Student: The target is a Myb/SANT-like domain-containing protein from Lamiales, possibly just one domain of it: MAGVLPGYGHRGQGGDFQLLKMMVEEIERGDYTPGSTFRKESELYVYEKFRSVFGRVHSDRLLKSRLQILSRKYKTFSEMMNKPGISWDMKKNVVYGNEKLLREKYKYRCRYGHYYGEKHFDLMCQVFESGVKFN

The starting design is a 65-residue minibinder: MTAKEAAEKFVEWAKERAKKQGLSLKLYLFYYGEDAPYEFGDDVDLSDEEIDEFDRLVDEIEASL

How does it sit on the target?

Tutor: It has no reliably placed binding position. The structures and outcomes we discuss are all computed, not measured, and may be mistaken.

Student: Would the first candidate, p.Gln21Phe + p.Tyr31Thr + p.Tyr32Phe, hurt the binder's grip?

Tutor: No, the predicted grip improves greatly, making this the running best. Phe21, in helix 1, rests against target Arg61, Leu62 and Ser65. In helix 2, Thr31 forms a backbone hydrogen bond with target Gly15 and touches Phe50 and Phe54, while Phe32 nestles among target Gly15, Phe50, His58, Leu62 and Arg66. Burying nonpolar surface plausibly helps, though the swaps share the credit.

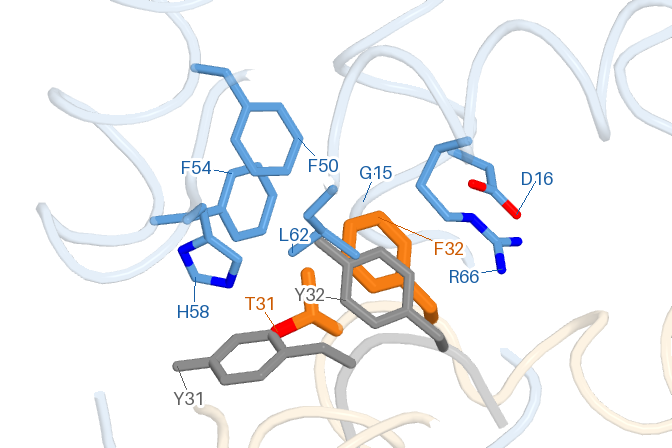
p.Tyr31Thr and p.Tyr32Phe near target Gly15, Phe50, Phe54, His58, Leu62 and Arg66, with old side chains gray, new ones orange and target residues blue. Dashes in these pictures mark polar contacts in a single prediction; only those that persist from model to model count as bonds in the text.

Student: Is p.Phe21Glu + p.Tyr38Glu + p.Ser64Glu predicted to strengthen or weaken binding?

Tutor: To weaken it sharply, leaving no dependable pose. Besides Phe21, it removes Tyr38 of helix 3, which lies against target Lys73, Arg109 and Tyr112 and hydrogen-bonds to Thr76. Ser64 has no lasting contact to lose. Glutamate probably cannot replace the rings' broad surfaces, even beside positive residues.

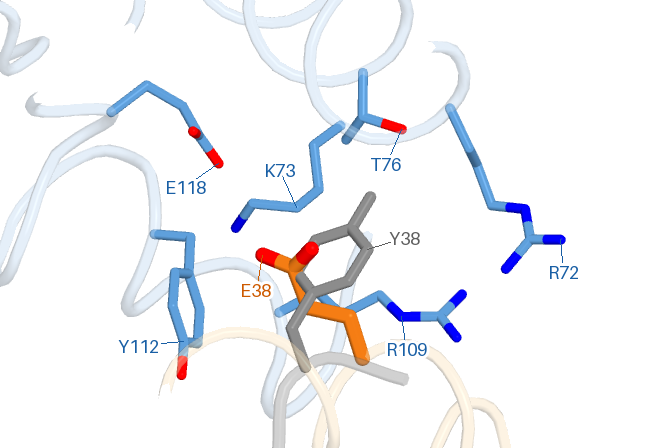
p.Tyr38Glu laid onto the earlier pose, near target Arg72, Lys73, Thr76, Arg109 and Tyr112.

Student: Would you expect p.Tyr38Val + p.Val58Leu + p.Glu62Ser to loosen the hold?

Tutor: Yes, the predicted hold loosens severely, and the placement is again uncertain. Valine lacks Tyr38's reach and hydroxyl. But helix 4 also changes where Val58 meets target Arg11 and Glu62 meets target His10, so the cause is not isolated.

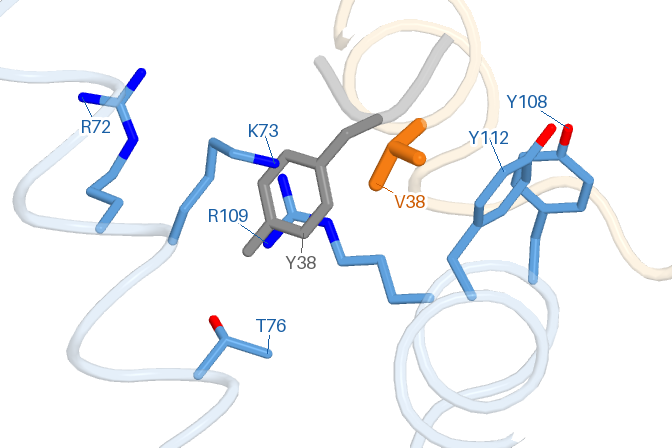
p.Tyr38Val near target Lys73, Thr76, Tyr108, Arg109 and Tyr112.

Student: Would you expect p.Phe21Ile + p.Asp45Tyr to help the binder engage?

Tutor: No, it should hinder engagement badly, with no settled pose predicted. The binder's loop residue Asp45 has no regular partner, so suspicion falls on losing Phe21. Branched isoleucine may not cover target Arg61, Leu62 and Ser65 as a flat ring does.

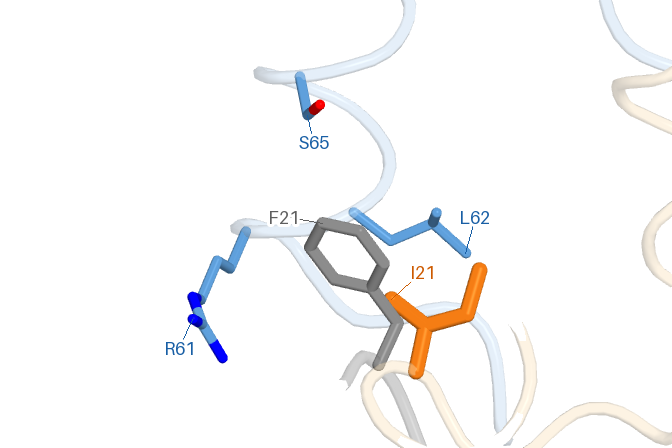
p.Phe21Ile laid onto the earlier pose, near target Arg61, Leu62 and Ser65.

Student: Does p.Phe30Tyr + p.Phe32Leu + p.Glu62Gly still hold on as well as the running best?

Tutor: Yes, about as well in the prediction, but it is not carried forward. Tyr30 reaches target Leu5, where Phe30 had no steady partner. Leu32 only grazes target Arg66, and Gly62 trades target His10 for a faint touch on Val4 and Leu5. The binder shifts, bringing its Leu27 and Thr31 against target Val57, so gains may offset losses.

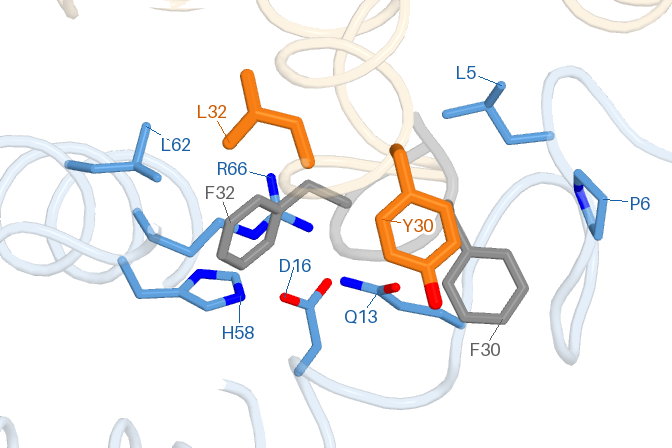
p.Phe32Leu and p.Phe30Tyr near target Leu5, Pro6, His58, Leu62 and Arg66.

Student: Would p.Pro37Leu + p.Glu39Ile hurt the grip?

Tutor: Yes, it is predicted to weaken binding. In helix 3, Leu37 meets target Tyr112, whereas proline met Tyr108. Ile39 still touches target Ile69 but loses Glu39's backbone hydrogen bond to target Arg109. The pose moves and Thr31 loses its bond to target Gly15, so the added nonpolar bulk may disturb the fit.

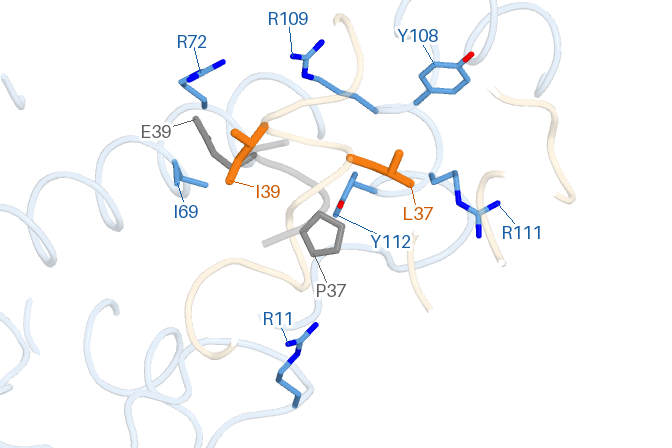
p.Pro37Leu and p.Glu39Ile near target Ile69, Tyr108, Arg109 and Tyr112.

Student: Is p.Phe21Arg + p.Pro37Ser + p.Glu62Asn predicted to strengthen or weaken binding?

Tutor: To weaken it greatly. Arg21 and Asn62 keep no steady contacts, and Ser37 merely brushes target Tyr108 and Tyr112. As the binder shifts, its Lys20 and Leu23 also lose contacts. Arginine may be unwelcome beside target Arg61, another positive charge.

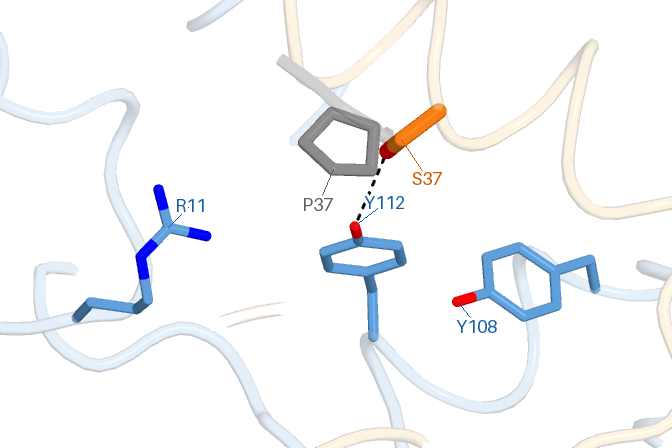
p.Pro37Ser near target Arg11, Tyr108 and Tyr112.

Student: Would you expect p.Asp48Glu + p.Asp59Thr to loosen the hold?

Tutor: No, the predicted hold is about unchanged, and the running best stays. In helix 4, Glu48 keeps aspartate's salt bridge to target Arg103 and also leans against it. Thr59 gives up a salt bridge to target Arg11, and binder Leu46 loses a backbone bond to Arg103. Those links seem dispensable or compensated.

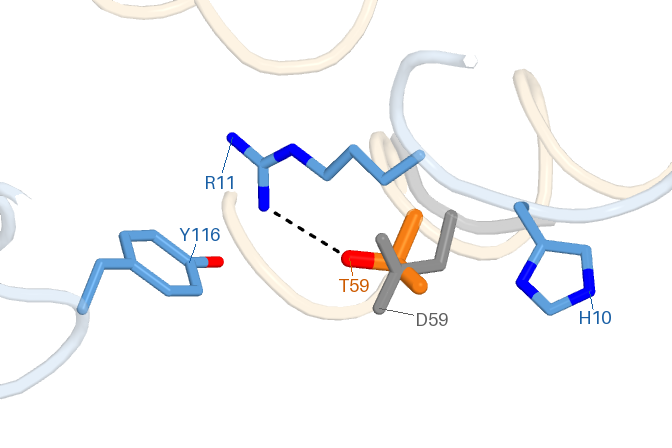
p.Asp59Thr near target His10, Arg11 and Tyr116.

Student: Would you expect p.Phe21Leu + p.Pro37Val + p.Asp45Gln to help engagement?

Tutor: No, the modelled engagement suffers. Val37 keeps target Tyr108 and adds Arg11, while Gln45, like aspartate, finds no lasting partner. In the shifted pose, Leu21 scarcely reaches target Arg61 and misses Leu62 and Ser65, suggesting that nonpolar character alone is not enough there.

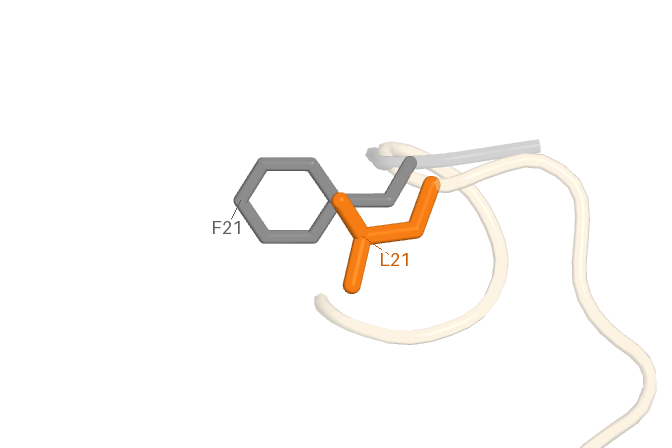
p.Phe21Leu, with the old binder laid onto the new pose and no target residue close enough to draw.

Student: Does p.Glu34Arg + p.Tyr38Gln + p.Asp45Gln still hold on as well?

Tutor: No, it is predicted to hold less well. Glu34, in helix 3, has a salt bridge to target Lys119 and a hydrogen bond to His120; arginine instead sits near target Arg11, where repulsion is likely. The pose moves, Gln38 touches target Tyr108 and Tyr112 without tyrosine's hydrogen bonds, and Gln45 only skims target Lys107 and Tyr108.

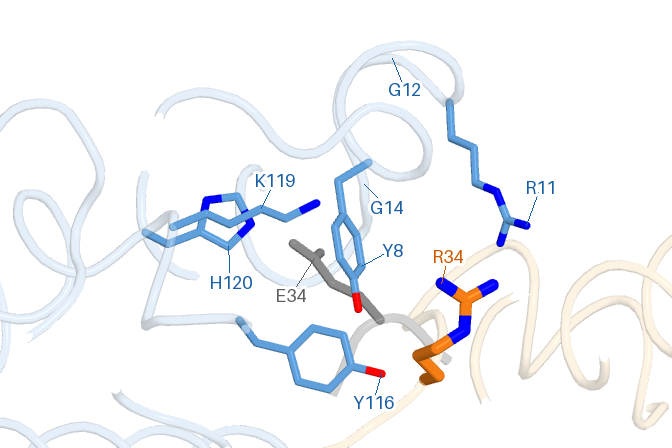
p.Glu34Arg near target Arg11, Lys119 and His120.

Student: Would p.Lys20Glu + p.Asp42Glu + p.Asp55Glu hurt the grip?

Tutor: No, the predicted grip improves, and this becomes the running best. In helix 1, Glu20 turns a like-charge encounter with target Arg61 into a salt bridge. Glu42, in helix 3, keeps its bridge to target Arg109 and now lies along it. Glu55, in helix 4, preserves hydrogen bonds to target Tyr108 and Tyr116 and a bridge to Arg111. The binder resettles, with Thr31 bonding to target Arg66 instead of Gly15, and Phe32 reaching target Ser65 and Ile69. The charge reversal is an appealing explanation, but it is not tested alone.

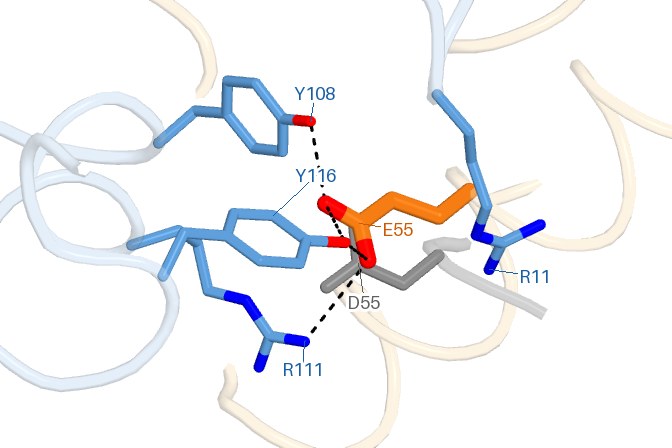
p.Asp55Glu near target Arg11, Tyr108, Arg111 and Tyr116.

Student: Is p.Tyr38Asp + p.Asp59Asn predicted to strengthen or weaken binding?

Tutor: To weaken it markedly. Asp38 forms a salt bridge with target Lys73 but sits near negative Glu118, and the ring's contacts with target Ile69, Arg109 and Tyr112 vanish. Asn59 loses aspartate's hydrogen bond to target His10. The pose shifts too, undoing the recent gains of Thr31 and Phe32.

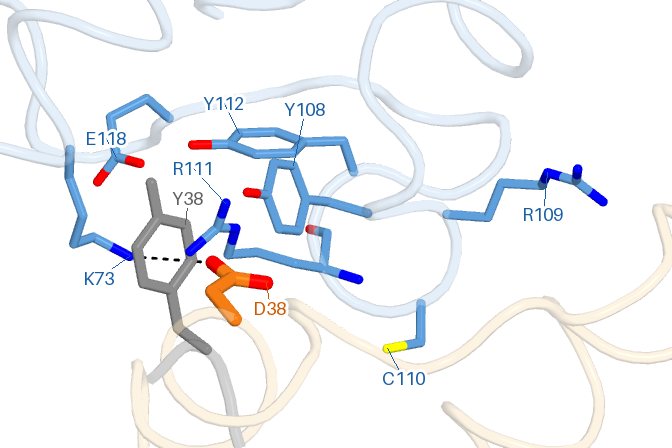
p.Tyr38Asp near target Lys73, Arg109, Tyr112 and Glu118.

Student: Would you expect p.Ile51Val + p.Asp59Asn to loosen the hold?

Tutor: No, the predicted hold tightens, giving a new running best. Val51, in helix 4, keeps isoleucine's contacts with target Tyr108 and Arg111. Asn59, whose amide can donate a hydrogen bond, now bonds to the backbone of target Val4 and rests against Leu5 and Tyr8. Binder Phe30, Glu34 and Pro37 gain contacts, although Glu42 loses its salt bridge. Since Asn59 appears in both candidates, Asp38 looks the likelier cause of the previous drop.

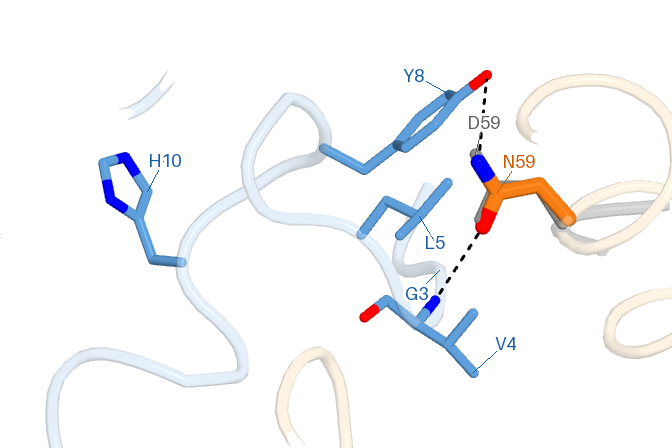
p.Asp59Asn near target Val4, Leu5, Tyr8 and His10.

Student: Would you expect p.Gly33Leu + p.Tyr38Asp to help engagement?

Tutor: No, predicted engagement falls steeply. Leu33, in a binder loop, loses glycine's slight touch on target Val4. Asp38 pairs with target Arg72 and Arg109 but abandons Ile69, Lys73, Thr76 and Tyr112, and the binder shifts. Salt bridges seem a poor substitute for the ring, though losing a flexible glycine may also matter.

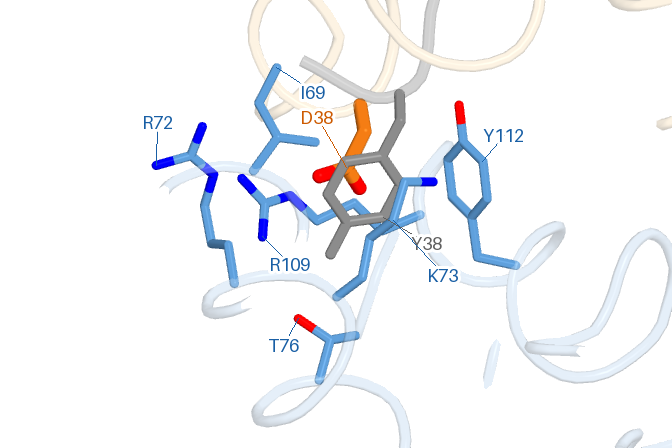
p.Tyr38Asp near target Ile69, Arg72, Lys73, Thr76, Arg109 and Tyr112.

Student: Does p.Tyr38Asp + p.Glu39Asp + p.Ile61Val still hold on as well?

Tutor: No, its predicted hold is far weaker. In a displaced pose, Asp38 pairs with target Arg111, and Asp39 with target Arg66 and Lys73. These bridges replace tyrosine's contacts and Glu39's links to target Ile69 and Arg109. Binder position 61 has no steady contact either way. Again, charge pairing apparently cannot make up for a lost fit.

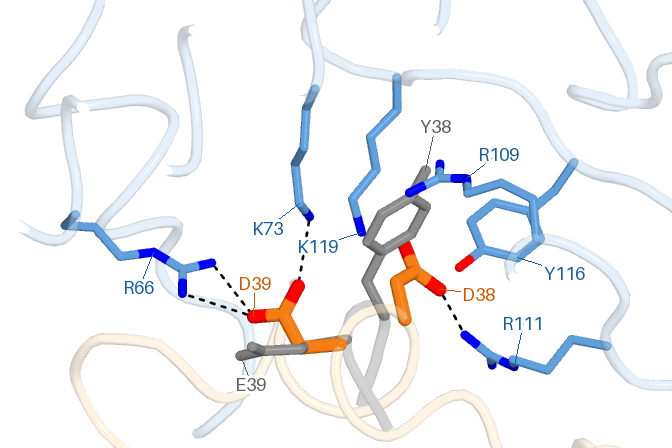
p.Tyr38Asp and p.Glu39Asp, with the old binder laid onto the new pose, near target Arg66, Lys73, Arg109 and Arg111.

Student: Would p.Glu34Met + p.Tyr38Asn + p.Glu42Leu hurt the grip?

Tutor: Yes, predicted binding weakens greatly. Glu34 has backbone bonds to target Val4 and Tyr112 and a salt bridge to Lys73, whereas Met34 just brushes target Tyr8, Gly9 and His10. Asn38 meets only target Tyr108, and Leu42 loses target Arg109. The pose shifts, probably because helix 3 gives up so much at once.

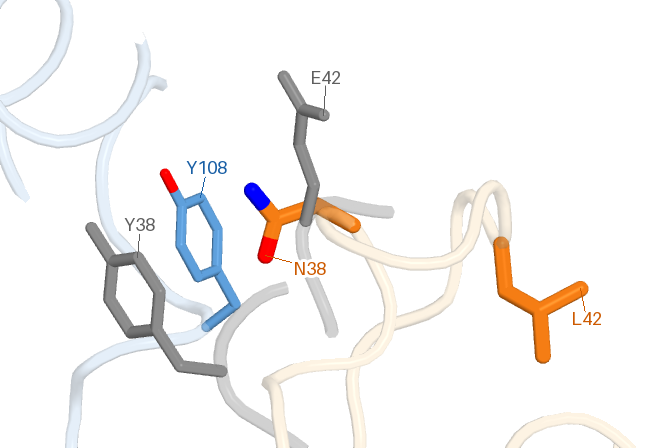
p.Tyr38Asn and p.Glu42Leu, with the old binder laid onto the new pose, near target Tyr108.

Student: Which design is best overall?

Tutor: The one carrying p.Lys20Glu + p.Gln21Phe + p.Tyr31Thr + p.Tyr32Phe + p.Asp42Glu + p.Ile51Val + p.Asp55Glu + p.Asp59Asn. It is predicted to bind far better than the start, with a confidently modelled interface.

Its sequence is: MTAKEAAEKFVEWAKERAKEFGLSLKLYLFTFGEDAPYEFGEDVDLSDEEVDEFERLVNEIEASL

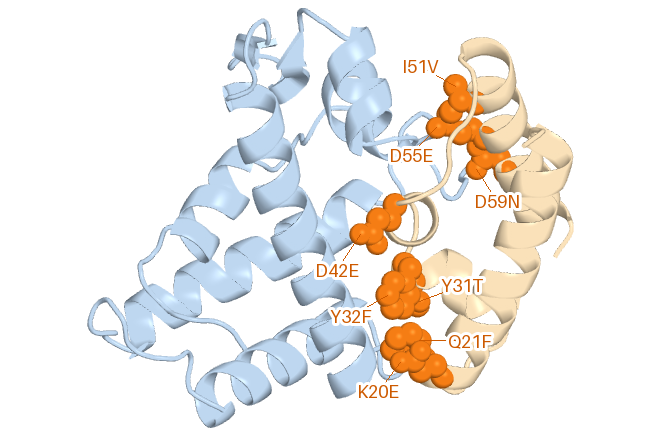
The whole final complex, with the target pale blue, the binder pale orange and side chains that differ from the start as orange spheres.

Student: What does this target want from a binder?

Tutor: The predictions favor aromatic anchors: Phe21 against target Arg61, Leu62 and Ser65, and Tyr38 among target Ile69, Arg72, Lys73, Arg109 and Tyr112, hydrogen-bonded to Thr76. Every candidate replacing either fares worse, though always alongside other swaps. Thr31 and Phe32 cover the target's surface from Val57 to Ile69, with leucine tolerated at 32 in one combination.

Around these, the predictions favor acidic side chains facing the target's positive ones: Glu34 and Asp35 with Lys73, Asp48 with Arg103, Asp52 and Glu55 with Arg111, and Glu62 with Arg11. Nonpolar Val51 and Phe54 suit target Tyr108, and Asn59's amide suits the backbone of target Val4. Avoid placing positive charges beside target Arg61 or Arg11, crowding binder positions 37 and 39 with nonpolar bulk, or trading an anchoring ring for salt bridges.